The starting design is an 85-residue minibinder of three helices, modelled against a cupin type-2 domain-containing protein. It lies mostly across the target's acidic loops and reaches a few side chains on the strands between them.

Target sequence: MSDTDPVLKRSDEIDYDSVDAAEGMRKGVLIDDSDGAPNFAIRRFELDAGAEVPEHTNEIEHEQYVLAGEYVVGIGDEEYTVSAGDSLLIPAGVVHWYRNEGDQPGAFICAVPNGDDAIELVEE

Starting binder: HSNKSEEELEAFIREMQAMVERNIKLNEDKRLDFENFMDKMSALVKRRARKRGFSEEQAKETIKELPKTYTRVIAERRRRRAAAQ

A model of the two together, with the target as the first chain:
Amino acid sequence: MSDTDPVLKRSDEIDYDSVDAAEGMRKGVLIDDSDGAPNFAIRRFELDAGAEVPEHTNEIEHEQYVLAGEYVVGIGDEEYTVSAGDSLLIPAGVVHWYRNEGDQPGAFICAVPNGDDAIELVEE
Amino acid sequence: HSNKSEEELEAFIREMQAMVERNIKLNEDKRLDFENFMDKMSALVKRRARKRGFSEEQAKETIKELPKTYTRVIAERRRRRAAAQ
């Protein structure tokens, strides 16, 4: 059930924030559930030249489309050099990492199913 | 511009790693995304670091030590969930 108005965001309206746990990576949320999107979010990531994103996993799958740059993605036991126009699936639970060893920034779109972002937090 | 010792920073790092682990366990019924979850943890680390007099640089150093805790705990949780099926 959706009672949400249509949403258009201009590219210069997107706020990009550093991903503190992944130095050299910035995240821009393009459309997500706060806009009324009920099923998945679209995010745009930027990778600085020289960025190295540590190994990690997600409990939801990530689907990606590369917009710019040429960089390495580790997925499971494989390494892939990706460039603009490439598409990726990173399955839930699979360890992955990124390394942008070139001198140009990288960028990709990432689509994810809506996760459980309303988490309980313990500050102590 | 912080007066905190290396020993105090090491203790703070361990405390924040424990905080990450507790928050993962508190949310056992959720499916977590690394970037989203770590954004929330990073905000908590920055606030706690500021309140306790650690520098911004020390907070950033602390945050860089959290992905390995997250990855370990999530891997353990994935194994427990698989074994329970």
């Amino acid at each position: 059930m959706s009672d949400t108005d249509p949403v258009l965001k201009r590219s210069d309206e997107i706020d990009y924030d550093s991903v503190d746990a992944a130095e050299g990576m910035r995240k821009g949320v393009l459309i997500d559930d706060s806009d009324g999107a009920p099923n998945f979010a679209i995010r745009r990531f930027e990778l600085d030249a020289g960025a190295e994103v540590p190994e990690h996993t997600n409990e939801i799958e990530h689907e990606q489309y590369v917009l710019a740059g040429e960089y390495v993605v580790g997925i499971g036991d494989e390494e892939y050099t990706v460039s603009a126009g490439d598409s990726l699936l990173i399955p839930a639970g699979v360890v992955h990492w990124y390394r942008n060893e070139g001198d140009q920034p990288g960028a990709f779109i990432c689509a994810v199913p809506n996760g459980d972002d309303a988490i309980e937090l313990v500050e102590e | 511009h912080s007066n905190k010792s290396e020993e105090e920073l090491e203790a703070f790092i361990r405390e924040m790693q424990a905080m990450v682990e507790r928050n993962i366990k508190l949310n056992e019924d959720k499916r977590l995304d690394f970037e989203n979850f770590m954004d929330k943890m990073s905000a908590l680390v920055k606030r706690r670091a500021r309140k306790r007099g650690f520098s911004e640089e020390q907070a950033k150093e602390t945050i860089k030590e959290l992905p390995k805790t997250y990855t370990r705990v999530i891997a353990e949780r994935r194994r427990r969930r698989a074994a329970a099926q």

The binder's first helix rests on the target's tail around L121 and V122. The loop that follows runs past target E59 and I60, the second helix spans target D20, K27 and the tail, and the third follows target P54 to E59. All structures and binding effects here are predictions rather than measurements, and may be mistaken. Each variant is made from the reference, the best design so far, and compared with it.

R31P+D33N is predicted to be harmful. In the reference, binder R31 lies against target E59 and I60 and makes a backbone hydrogen bond to D116, while binder D33 pairs with target R43. Proline constrains the backbone and asparagine removes a charge, but the variant has no reliable modelled position to show which matters.

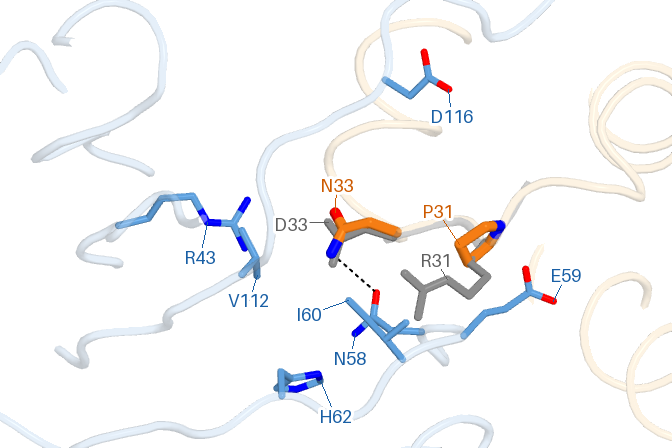
R31P and D33N near target R43, E59, H62 and D116, with old side chains gray, new ones orange and target residues blue. Only one of the repeated predictions is pictured each time, with dashes for its possible hydrogen bonds; the text follows the consensus of the predictions, so the two can differ.

With E35N+R81N, predicted binding is much weaker. Binder E35 normally sits against target F45, and binder R81 forms a salt bridge with target E59. Both become shorter and neutral, and the complex is too uncertain to separate their effects.

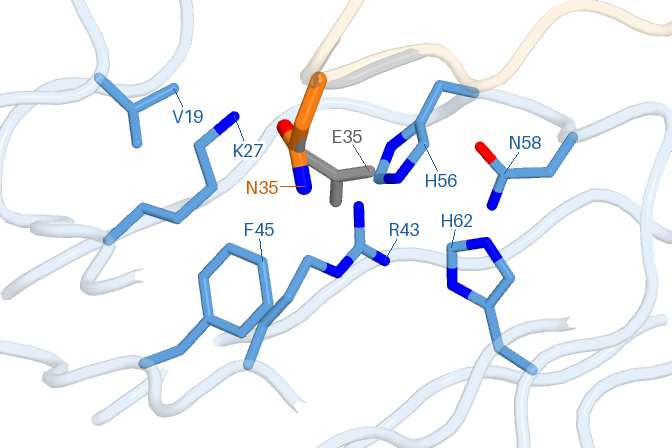
E35N among target K27, R43 and F45.

R31P+L44I+K64R is predicted to bind more weakly, with no dependable placement. Besides putting proline in the loop, it reshapes binder L44, which touches target L121 and E123, and alters the salt-bridge partner of target E23. The recurring proline is a suspect, though it is not tested alone.

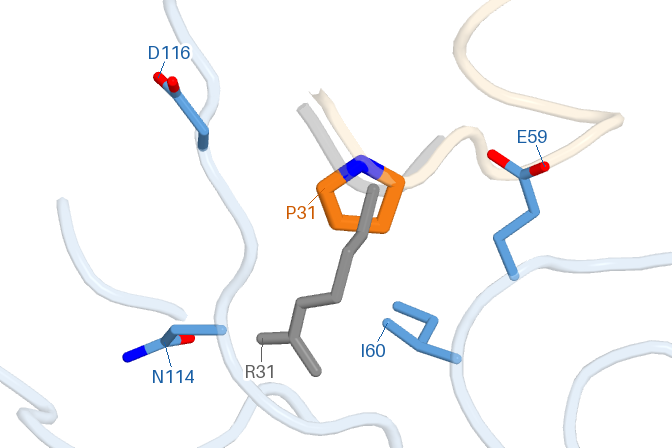
R31P beside target E59, I60 and D116.

N36D+R47K+R77E is predicted to be harmless but brings no gain, so it is not kept. Binder K47 preserves the salt bridge to target E123. Binder positions 36 and 39 lose their bonds to target K27, and position 77 lets go of target E59. New packing of binder L32, F37 and M41 against target I119 and L121 may compensate.

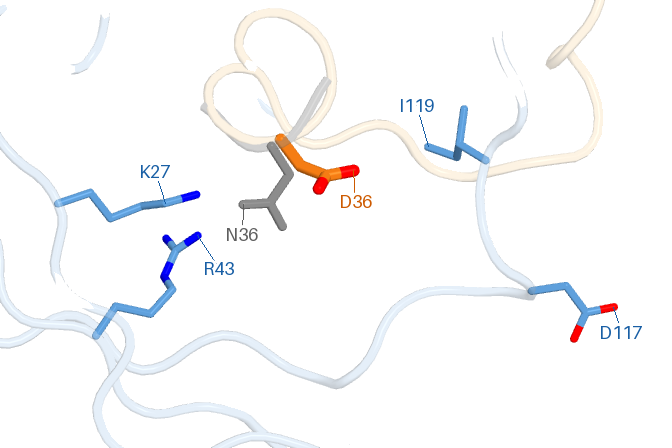
N36D near target K27, D117 and I119.

For M41L+R47W, predicted binding is weaker. Binder M41 only grazes target L121, whereas binder R47 pairs with target E123. Tryptophan cannot supply that charge, a plausible cost, although the new contacts are unresolved.

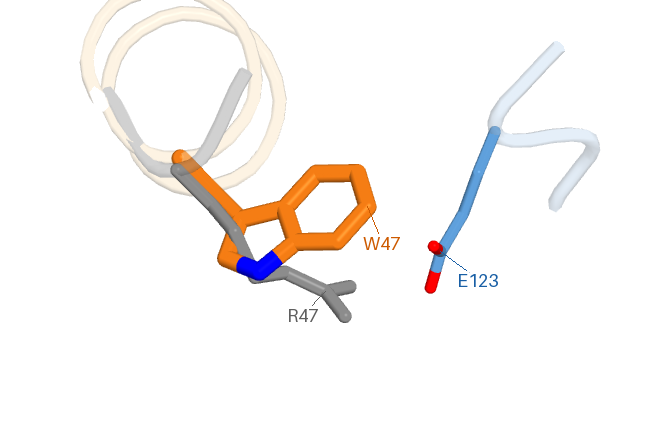
R47W beside target E123, with the variant laid onto the reference pose.

R22G+N36V+R47H is also predicted to be harmful, and its position on the target is unclear. Valine cannot make binder N36's hydrogen bond to target K27, and mostly neutral histidine is a poor partner for target E123. Binder R22 hardly reaches target E124, but glycine there could loosen the first helix.

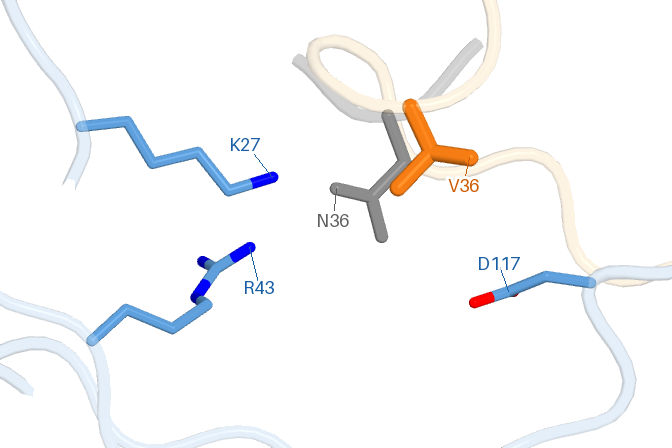
N36V near target K27, R43 and D117.

F37T+R48K is predicted to bind more weakly. Binder F37 covers target I119, and binder R48 holds both the backbone of target E123 and the side chain of E124. Threonine offers less nonpolar surface and lysine fewer hydrogen-bonding options, so either could contribute; no trustworthy structure settles it.

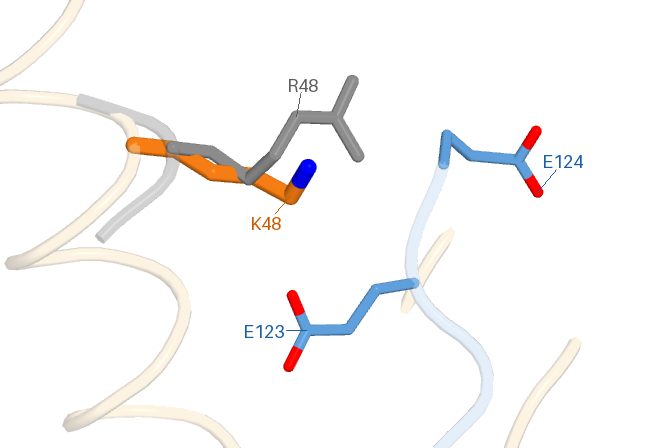
R48K beside target E123 and E124.

R31Y+F34A+S42A is predicted to be very harmful, leaving no convincing fit. Binder F34 packs against target A21 and H56, and alanine would probably leave that space unfilled. The variant also replaces the arginine beside target E59 and trims the serine against target D20, so the lost ring cannot be singled out.

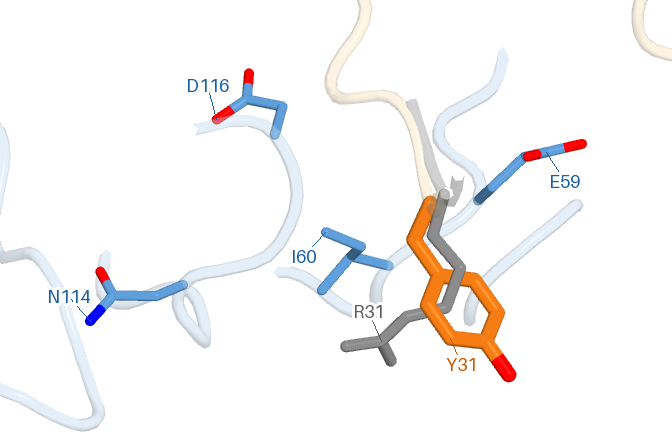
R31Y near target E59, I60 and D116.

For L26I+F34E+E35K, predicted binding is far weaker and the arrangement uncertain. An acid replaces the ring at binder position 34, and the charge next to target F45 reverses, perhaps repelling nearby target K27 and R43. Isoleucine also alters the shape that binder L26 presents to target E120 through V122.

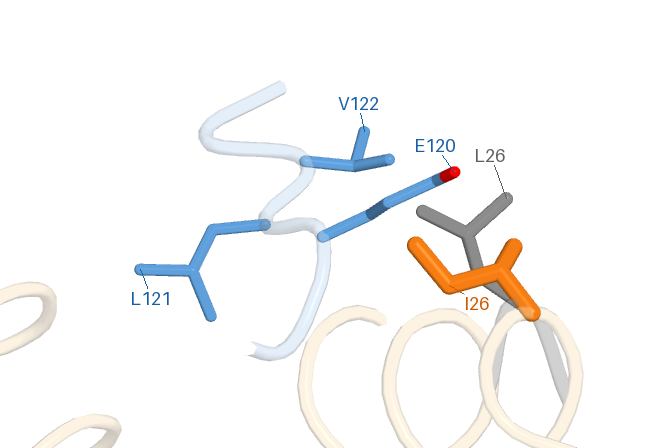
L26I against target E120, L121 and V122, overlaid on the reference pose.

R22N+D39Y+T71S is predicted to be harmful. Tyrosine cannot reproduce binder D39's salt bridge to target K27, a likely cost. Binder R22 has little contact to lose, and serine retains a hydroxyl that could, like binder T71's, bond to the backbone of target E55. The modelled complex is too doubtful to confirm this reading.

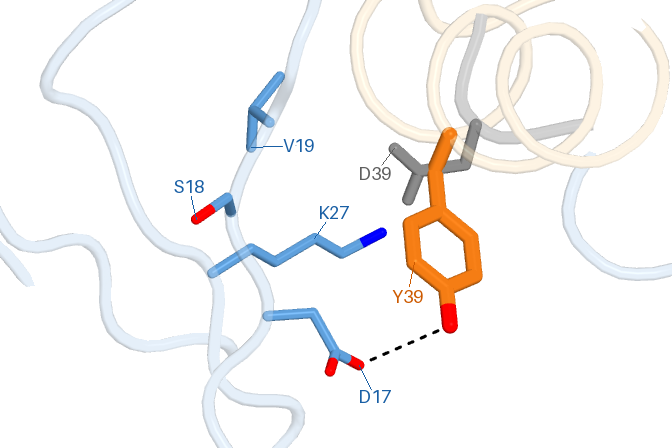
D39Y near target D17, V19 and K27.

L26W+F34T is predicted to bind much more weakly. Tryptophan may crowd the target's tail, while threonine is probably too small to span target A21 and H56. No firm model confirms either idea, but a large loss again accompanies removal of the ring at binder position 34.

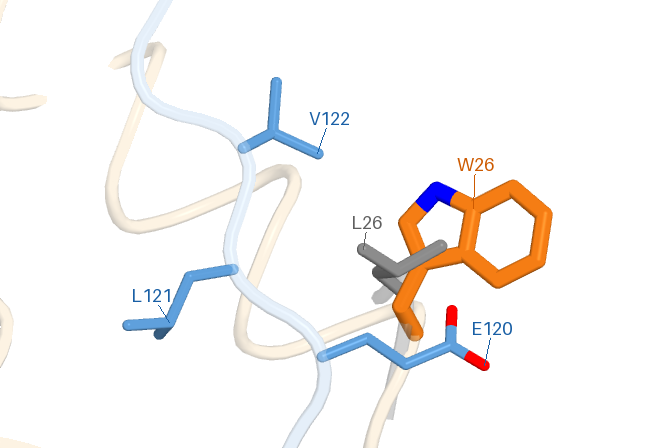
L26W beside target E120, L121 and V122, overlaid on the reference pose.

K64R+R78M is predicted to bind much more tightly and becomes the reference. Both changes lie in the third helix. Binder R64 keeps the salt bridge to target E23. Where binder R78 touched only target G93, methionine lies against E59, A92 and G93, and binder T71 and I74 gain packing against target H56 and T57, respectively. A flexible, uncharged side chain may let the helix settle closer, though the two changes are not tested separately.

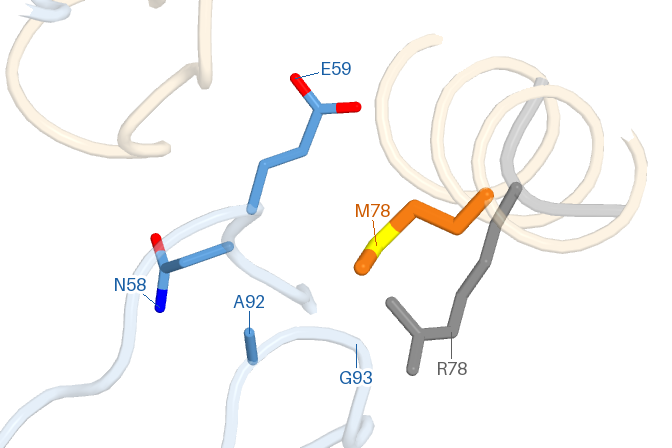
R78M near target E59, A92 and G93.

With F34W+L44E, predicted binding is weaker. Binder W34 keeps the contacts of phenylalanine and also reaches target A22, V53 and P54. Binder E44, however, gives up leucine's hold on target L121 and E123, and binder R47 and R48 lose their bonds to E123. Repulsion from the acidic tail may outweigh any benefit of the larger ring.

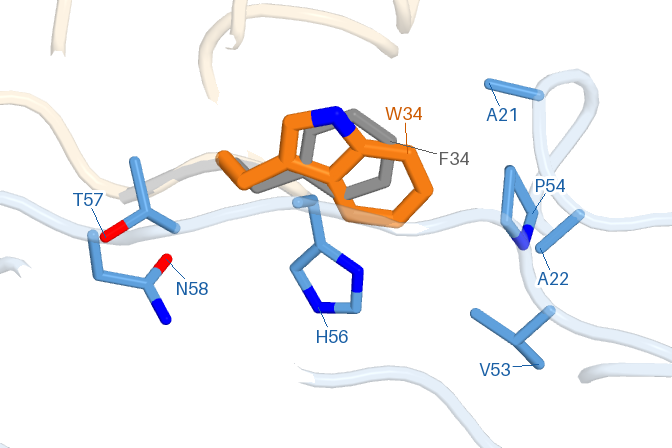
F34W among target A21, A22, V53, P54 and H56.

K30R+E35K+F37Y is predicted to be very harmful, with no settled position on the target. Binder K30 only skims target E59, D116 and A118, and tyrosine adds a hydroxyl to the ring covering nonpolar target I119. Lysine at binder position 35 again accompanies a large loss, which suggests repulsion from target K27 and R43.

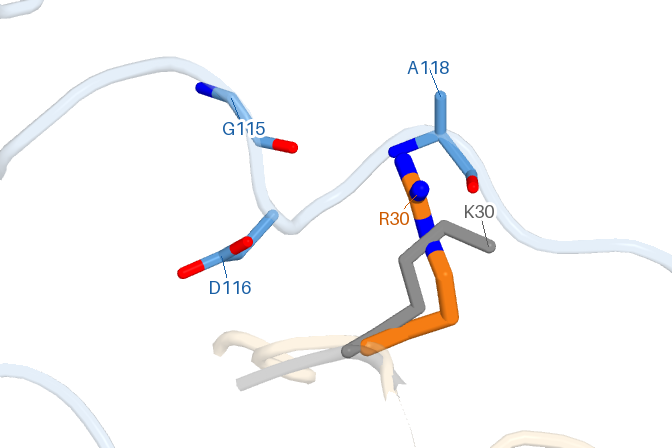
K30R near target G115, D116 and A118, overlaid on the reference pose.

R22K+D33N+E35D is predicted to be helpful and is carried forward as the reference. Binder D35 trades glutamate's contact with target F45 for salt bridges to K27 and R43. Binder N33 gives up the pairing with target R43, keeps the hydrogen bond to H62 and adds one to D117, an acid that plausibly suits an amide better than another acid. Binder K22 bonds to the backbone of target E124, as arginine did in the preceding reference. D33N is thus acceptable in this company, so its earlier showing may reflect the proline or the absence of binder D35.

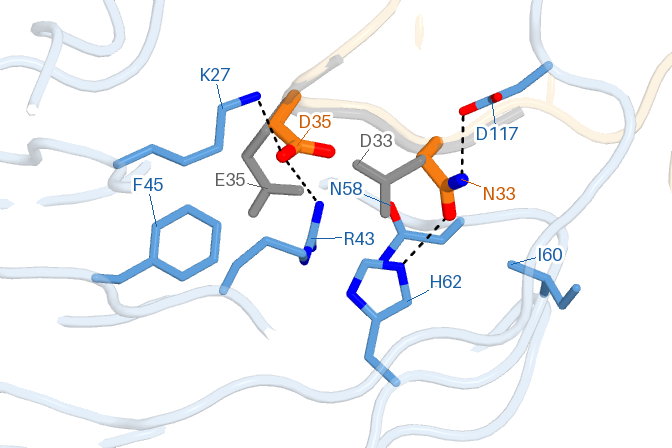
D33N and E35D among target K27, R43, F45, H62 and D117.

D29G+R64K+M78R is predicted to bind far more weakly. Binder K64 still pairs with target E23, while binder R78 bonds to the backbone of target A92 and touches G93 but loses methionine's packing against E59. This supports the value of the earlier third-helix changes. Glycine may also loosen the binder's loop, however, even though D29 only brushed target D116.

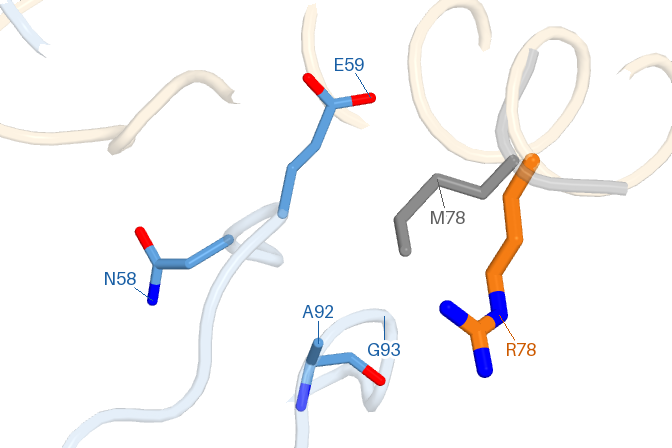
M78R near target E59, A92 and G93.

The best design overall carries R22K+D33N+E35D+K64R+R78M and is predicted to bind much more tightly than the start, with a confidently modelled interface.

Final binder: HSNKSEEELEAFIREMQAMVEKNIKLNEDKRLNFDNFMDKMSALVKRRARKRGFSEEQAKETIRELPKTYTRVIAERMRRRAAAQ

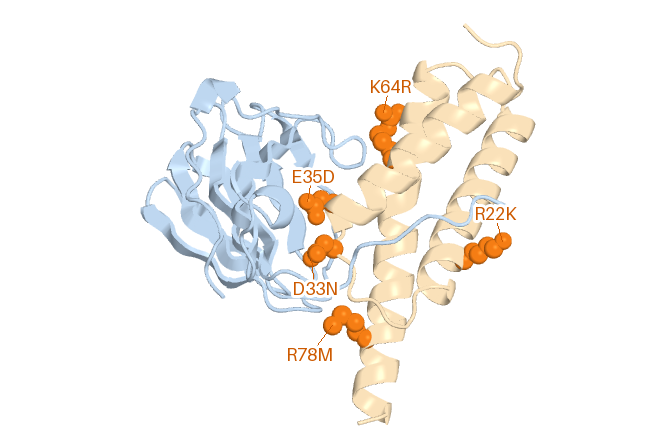
The final complex, with the target pale blue, the binder pale orange and the side chains that differ from the start as orange spheres.

The predictions favor a binder that matches this target's charges locally. Acids at binder positions 35 and 39 meet the basic patch of target K27 and R43, and neutral amides at binder 33 and 36 bond to neighboring target D117. Basic side chains at binder 46, 47, 64, 77 and 81 face the acidic loops, although the pairing at 77 appears dispensable in one combination.

For packing, they favor an aromatic ring at binder 34 against target A21 and H56, nonpolar side chains at binder 26, 37 and 44 along the target's tail, and methionine at binder 78 together with arginine at 64. They argue against proline at binder 31, small or charged residues at 34, lysine at 35 and an acid at 44. Because every variant combines changes, each preference remains an inference.